Nanobody mutations and predicted binding to UPF0235 protein EVA20_04915

The target is UPF0235 protein EVA20_04915 from Actinomycetota.

Target sequence: MVTTAREQRIQRNGFYHDRVPEFTITVRAKPGASRPRIGGAHGEPPELIVAVRETAASGRANAAIETAIATEFGIPPSMVDIRAGHAGRQKTVALYVPDGAAAQATLDRLLASGDD

Starting nanobody (VHH), numbered sequentially like the target: QVQLVESGGGSVQAGGSLRLSCAASGKTHRIKRMGWFRQAPGKEREGVAALRTDDGSTYYADSVKGRFTVSLDNAKNTVYLQMNSLKPEDTALYYCAADNIESIDPLNPEGYDYWGQGTQVTVSA

Structure prediction before any mutation:
Amino acid sequence: MVTTAREQRIQRNGFYHDRVPEFTITVRAKPGASRPRIGGAHGEPPELIVAVRETAASGRANAAIETAIATEFGIPPSMVDIRAGHAGRQKTVALYVPDGAAAQATLDRLLASGDD
Amino acid sequence: QVQLVESGGGSVQAGGSLRLSCAASGKTHRIKRMGWFRQAPGKEREGVAALRTDDGSTYYADSVKGRFTVSLDNAKNTVYLQMNSLKPEDTALYYCAADNIESIDPLNPEGYDYWGQGTQVTVSA
Repeated sequence: MVTTAREQRIQRNGFYHDRVPEFTITVRAKPGASRPRIGGAHGEPPELIVAVRETAASGRANAAIETAIATEFGIPPSMVDIRAGHAGRQKTVALYVPDGAAAQATLDRLLASGDD
Repeated sequence: QVQLVESGGGSVQAGGSLRLSCAASGKTHRIKRMGWFRQAPGKEREGVAALRTDDGSTYYADSVKGRFTVSLDNAKNTVYLQMNSLKPEDTALYYCAADNIESIDPLNPEGYDYWGQGTQVTVSA
């Protein structure tokens, strides 16, 4: 999977923010998991596995996915946005992060962590 | 990744028995659940039987309870479905599935990432 960073003007919580680069990842969502986790890879190219307790039927899984990603990447949930695949298991997720290299390192670590 | 290969399908008269096998290969140490699913023509894929690999807990659709038994041979990474007292309604393409994430509903097919190609079971009246 190829991730790209691009700068985008961010306006959240009624405040105008400086431009923050966009870092895009592909996620394999696992709603209804008995134990929430983020890590491991599915497929080729690899998609980051994100498991949440919330079921797809509850309508809360996408928000839980955004929160889990935000926690692992050390950013507020408002800086995580599901761009595509809202109804599907494969999702394209944008992260607005100041350091794309650090975000890539975090992603690489998470993708590898499922081998435990 | 994980590859799954089903076998054991075939044709049988009502009241008969079949045993399906599903051999898992690849990165199998991470599998947390395995299950059997089926799809009859014109119907949605449905869960039949599943098990959790960590504690051996089993789950069955109401329509097969008492007739089907799911089991796992850890040494062979193979899950089995023993199907007894077969009915024409059991006719379907049977799939083996596996996933690396535990689920609160192991019979939900949407939760499984790895799938076999399926094996046909046909039950004649």

All structures and mutational effects described here are computed predictions that have not been checked by experiment.

Q: How does the starting design respond to N100->E and I101->V in CDR3?

A: The pair is predicted to improve binding. Binder N100 has no stable contact, whereas E100 forms a salt bridge with target K30, hydrogen bonds to H42 and, through its backbone, to R37, and rests against K30, H42 and I49. Binder V101 keeps isoleucine's contact with target K30 but gives up R37 and I49. The glutamate plausibly drives the gain, though neither mutation is tested alone. This mutant becomes the working design, on which subsequent mutations are made.

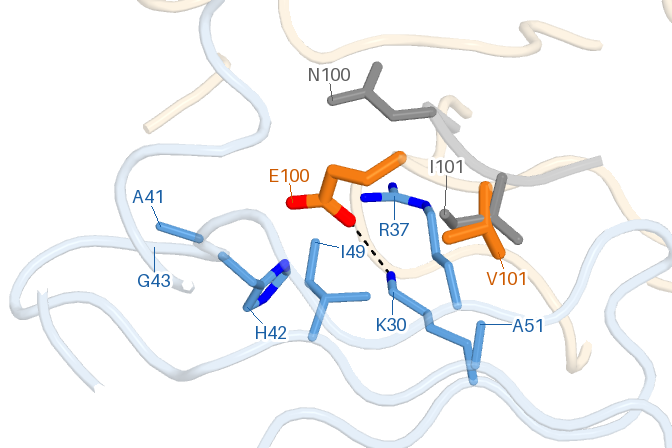
N100->E and I101->V near target K30, R37, H42 and I49, with old side chains gray, new ones orange and target residues blue. Each close-up shows one of several predicted models, with close polar atoms joined by dashes; the description keeps to bonds found in a majority of the models.

Q: What does D99->W in CDR3 do?

A: It is predicted to impair binding severely. Binder D99 lies against target K30 and forms a salt bridge with it, while the mutant cannot be placed reliably on the target. Lost charge pairing, added bulk or both may be responsible. D99 stays.

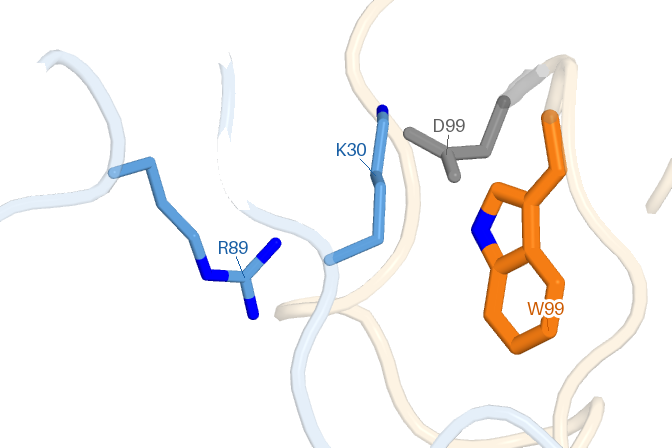
D99->W with target K30 and R89.

Q: How do V101->S and D113->T in CDR3 fare?

A: The calculation strongly disfavors them. In the working design, V101 contacts target K30, and D113 lies against target H42 while forming salt bridges with R28, K30 and R89. The mutant has no dependable binding geometry. Removing an acid from this basic cluster is a likely cause, although the smaller, polar serine may contribute. Neither mutation is kept.

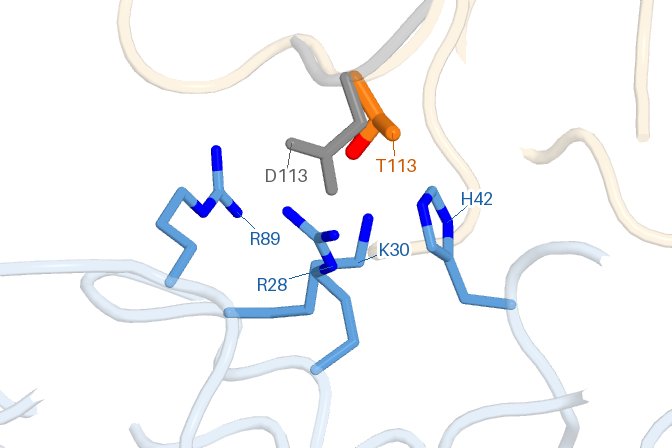
D113->T, overlaid on the working design's pose, with target R28, K30, H42 and R89.

Q: What follows from K32->E in CDR1 with E110->D in CDR3?

A: This mutant is predicted to be beneficial. Binder K32 has no lasting contact, but E32 forms salt bridges with target R35 and R37. Binder D110 only grazes target R89, to which E110 makes a backbone hydrogen bond, and binder V101 gains contact with target A33 and A51. Reversing a positive charge near two arginines seems the likelier source of the benefit, but it is not isolated. Both mutations are carried forward.

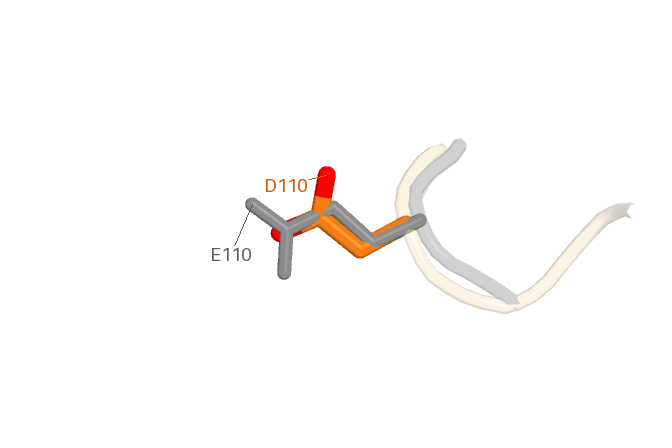
E110->D, with no target residue near enough to be drawn.

Q: What is the effect of I104->Q in CDR3?

A: It is predicted to improve binding. Both residues lie against target G32 and share a backbone-to-backbone hydrogen bond with it. Glutamine trades packing on target S34 for A33 and adds hydrogen bonds to the backbones of A33 and R53. Its amide probably helps by reaching polar groups that isoleucine's side chain cannot bond to. Q104 enters the working design.

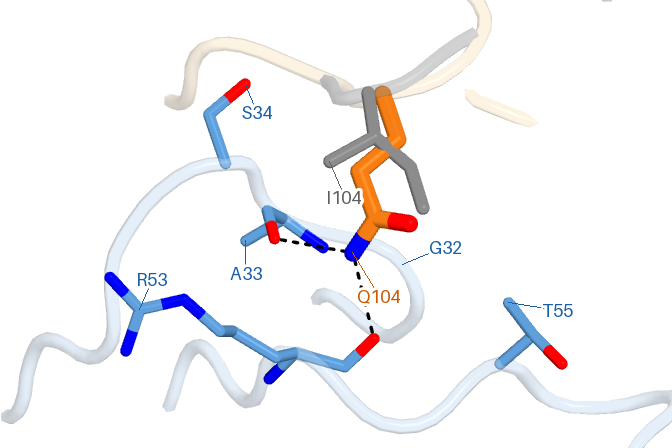
I104->Q with target G32, A33, S34 and R53.

Q: What happens with R33->E in CDR1 and Q104->K in CDR3?

A: The calculation favors the pair. Binder position 33 makes no steady contact before or after. K104 keeps the bonds to the target backbone at G32 and R53, loses the A33 contacts and now leans on R53, despite their like charges. These contacts do not clearly explain the gain; E33 may suit the basic target surface at longer range. Both mutations are adopted.

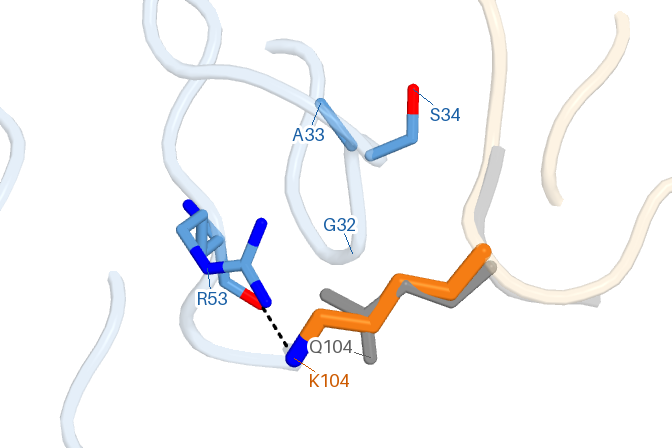
Q104->K with target G32, A33, S34 and R53.

Q: How does the design respond to S103->K and Y112->F in CDR3?

A: The change is predicted to be neutral. Either residue at binder position 103 only skims the target loop around G32 to S34, and either ring at 112 hardly reaches target R89. Such marginal contacts probably leave little to gain or lose. The working design is unchanged.

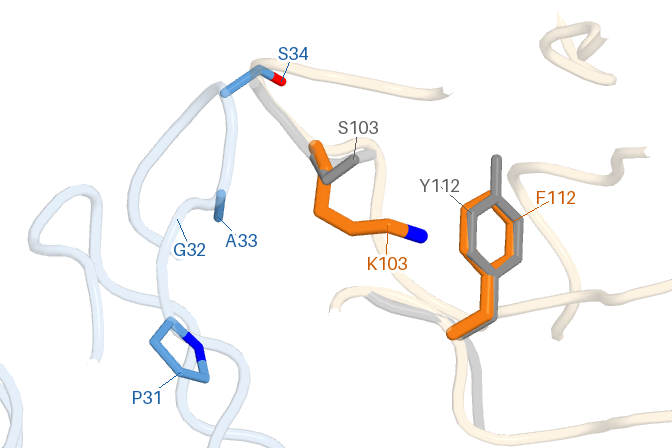
S103->K and Y112->F with target P31, G32, A33 and S34.

Q: What does V101->F in CDR3 do?

A: It is predicted to be strongly deleterious. Valine sits against target K30, A33 and A51. Phenylalanine loses A33 and reaches R37 and I49, while binder Q1 and R30 lose their contacts with target G43 and A41, respectively. The ring may be too large for the site, shifting the nanobody. V101 is retained.

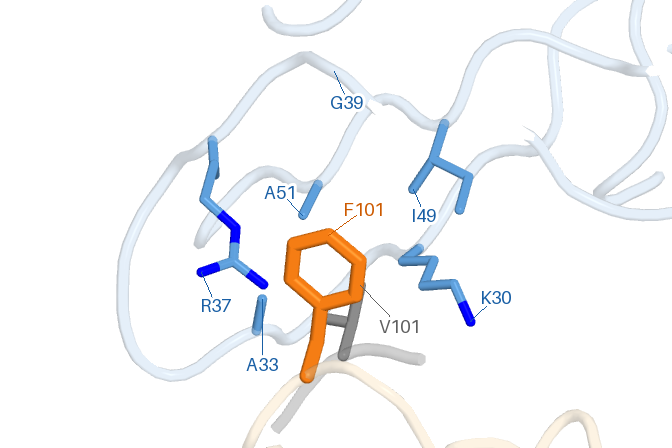
V101->F with target K30, A33, R37, I49 and A51.

Q: How do E32->Y in CDR1 and E102->G in CDR3 fare?

A: They are predicted to impair binding greatly. In the working design, E32 pairs with target R37, and E102 uses its backbone to hydrogen bond to target S34. The mutant yields no trustworthy pose. Tyrosine removes a charge and glycine may loosen the loop, but these effects cannot be separated here. Both mutations are dropped.

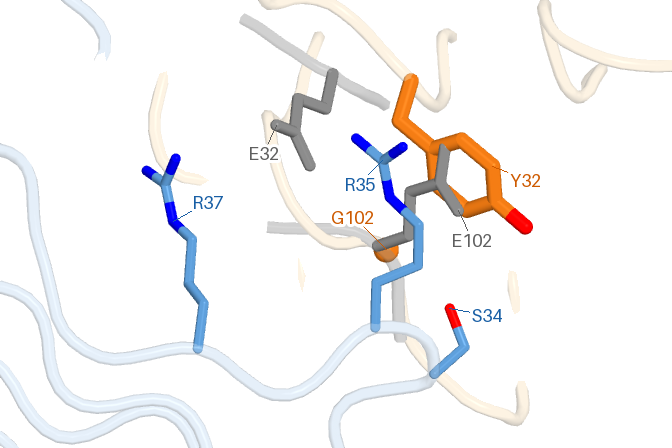
E32->Y and E102->G with target S34, R35 and R37.

Q: What is the effect of D113->W in CDR3?

A: It is heavily disfavored by the calculation. Tryptophan lies against target R28, H42 and R89, but cannot reproduce aspartate's salt bridges to R28, K30 and R89. Binder E100 also loses its salt bridge with target K30, and new polar contacts elsewhere do not compensate. This single mutation suggests that the cluster needs negative charge more than added surface. D113 stays.

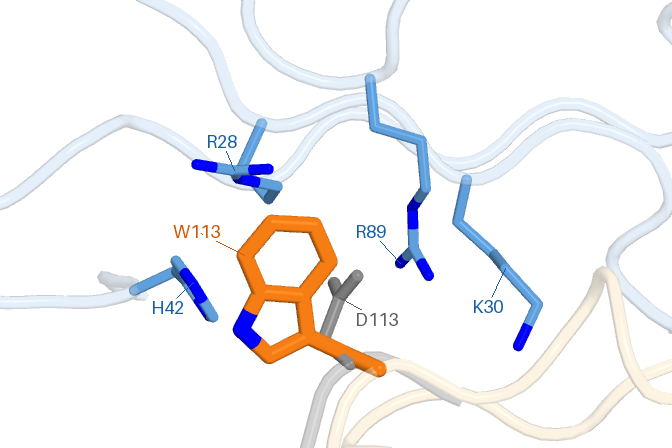
D113->W with target R28, K30, H42 and R89.

Q: What follows from R30->S in CDR1 with G111->D in CDR3?

A: Binding is predicted to improve. Binder R30 hydrogen bonds to the backbone of target A41 and forms a salt bridge with target D115, whereas S30 holds no stable contact. Binder G111 only brushes target R89, and D111 lightly touches P31, G32 and R89. Direct contacts do not explain the result, though a more negative binder may better complement this basic site. Both mutations join the working design.

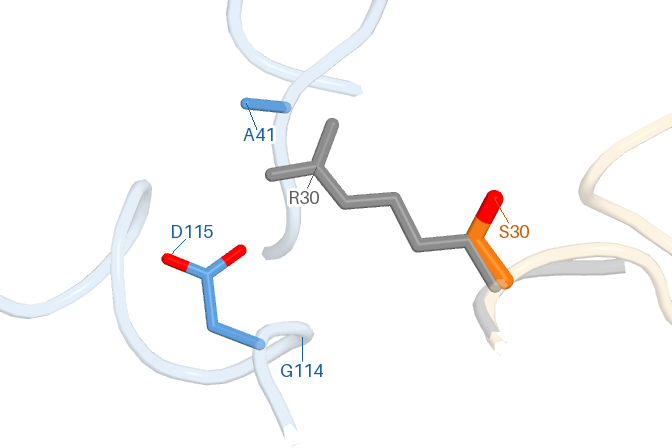
R30->S with target A41, G114 and D115.

Q: What happens with E100->D and K104->I in CDR3?

A: The pair is predicted to be highly deleterious. The shorter D100 keeps its contacts with target R37 and I49 but loses the salt bridge to K30 and the hydrogen bond to H42. I104 retains the backbone bond to target G32 but loses the bond to R53 and the contact with S34. Either set of losses could matter, and neither mutation is kept.

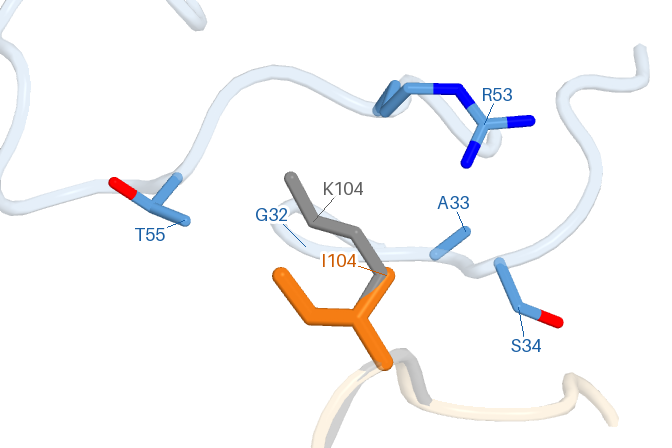
K104->I with target G32, A33, S34 and R53.

Q: How does the design respond to K104->L and Y114->L in CDR3?

A: This mutant is predicted to impair binding. L104 preserves the contacts with target G32 and S34 but lacks the hydrogen bond to the R53 backbone. Binder Y114 rests on target H42 and hydrogen bonds to it, while L114 scarcely reaches it. Each leucine removes a polar interaction, so both may contribute. The working design stands.

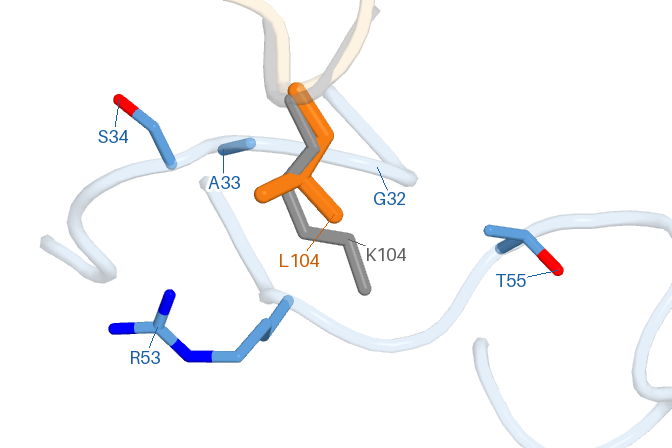
K104->L with target G32, A33, S34 and R53.

Q: How does E100->D fare when paired with K104->Y?

A: The calculation strongly disfavors this combination. Y104 spreads over target G32, A33, S34 and R53 and hydrogen bonds to R53 in place of lysine's bond to that backbone. D100 again loses target K30 and H42. Two large setbacks sharing E100->D suggest that glutamate's extra reach matters, although the mutation is never tested alone. E100 and K104 remain.

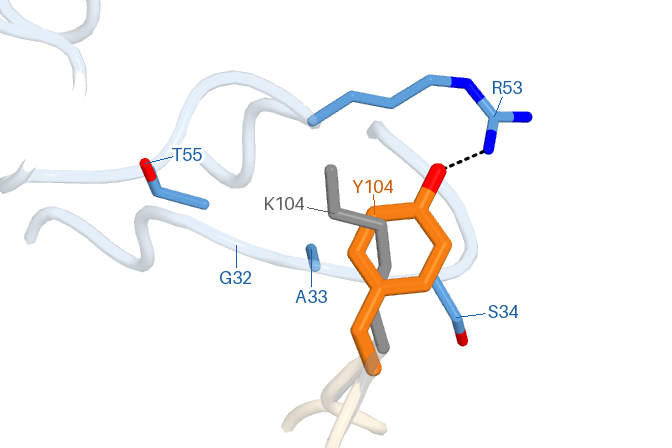
K104->Y with target G32, A33, S34 and R53.

Q: What do Y112->W and Y114->W in CDR3 do?

A: They leave predicted binding about the same. Binder position 112 still only grazes target R89. W114 loses tyrosine's hydrogen bond to target H42 but stays against that residue and adds contact with G43, so broader packing may offset the lost bond. The tyrosines are retained.

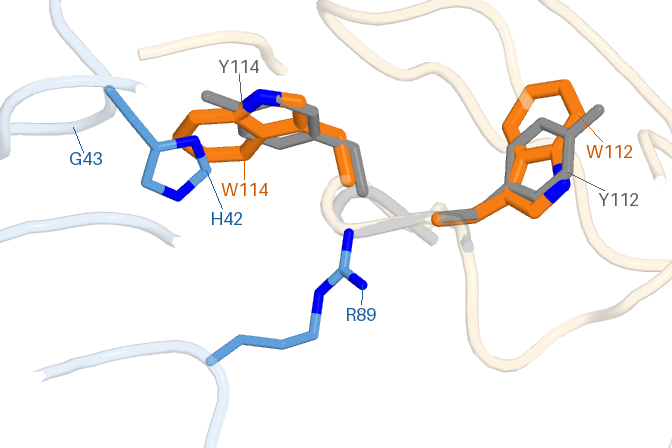
Y112->W and Y114->W with target H42, G43 and R89.

Q: What is the effect of E102->A in CDR3?

A: It is predicted to be neutral. Alanine makes the same backbone hydrogen bonds with target S34, so the glutamate side chain appears dispensable. The earlier setback with E32->Y and E102->G therefore more likely reflects the change at binder position 32 or glycine's flexibility. E102 stays.

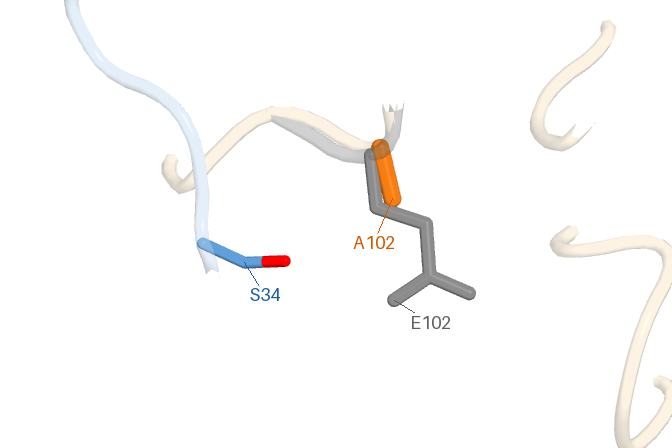
E102->A with target S34.

Q: What happens with K27->R in CDR1 and V101->L in CDR3?

A: They are predicted to impair binding severely. Binder R27 exchanges lysine's salt bridge with target D115 for a hydrogen bond to the target's A41 backbone. L101, like F101, loses target A33 and extends to R37 and I49. That resemblance suggests limited room at position 101, though R27 may share the responsibility. Neither mutation is adopted.

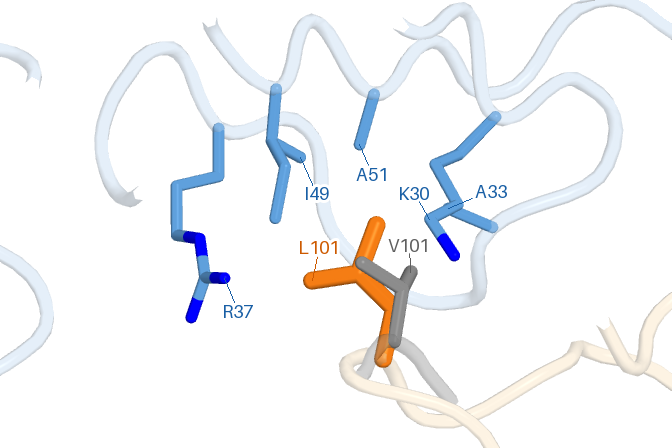
V101->L with target K30, A33, R37, I49 and A51.

The best design overall carries R30->S, K32->E, R33->E, N100->E, I101->V, I104->K, E110->D and G111->D. The calculation favors it by a wide margin over the start, and its interface is modelled with confidence.

Final sequence: QVQLVESGGGSVQAGGSLRLSCAASGKTHSIEEMGWFRQAPGKEREGVAALRTDDGSTYYADSVKGRFTVSLDNAKNTVYLQMNSLKPEDTALYYCAADEVESKDPLNPDDYDYWGQGTQVTVSA

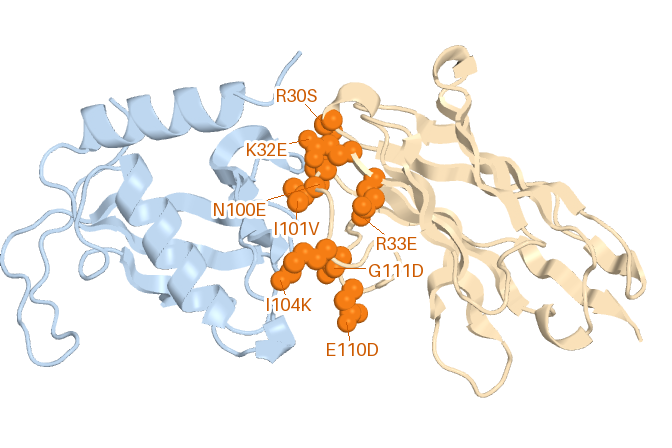
The final complex, with the target pale blue, the binder pale orange and side chains that differ from the start as orange spheres.

The predictions favor an acidic binder that meets this basic surface mainly through CDR3. Binder D99, E100 and D113 converge on target K30, with D113 also engaging R28 and R89, while E32 in CDR1 pairs with target R37. Glutamate appears preferable to aspartate at 100 because it reaches both K30 and H42. Mutants that remove positive charge from binder positions 30, 32 and 33 are also favored, although each includes a second mutation.

Around these charges, the predictions favor a compact valine at binder position 101, backbone hydrogen bonds from 102 and 104 to target S34 and G32, and a long, flexible polar side chain at 104, such as lysine or glutamine, that can bond to the target's R53 backbone. An aromatic residue at binder position 114 seems to suit target H42. Positions 102, 103 and 112 tolerate alanine, lysine and other aromatic rings, respectively. The changes to avoid, according to the predictions, are replacing the central acids with uncharged or bulky residues, shortening E100 and enlarging V101.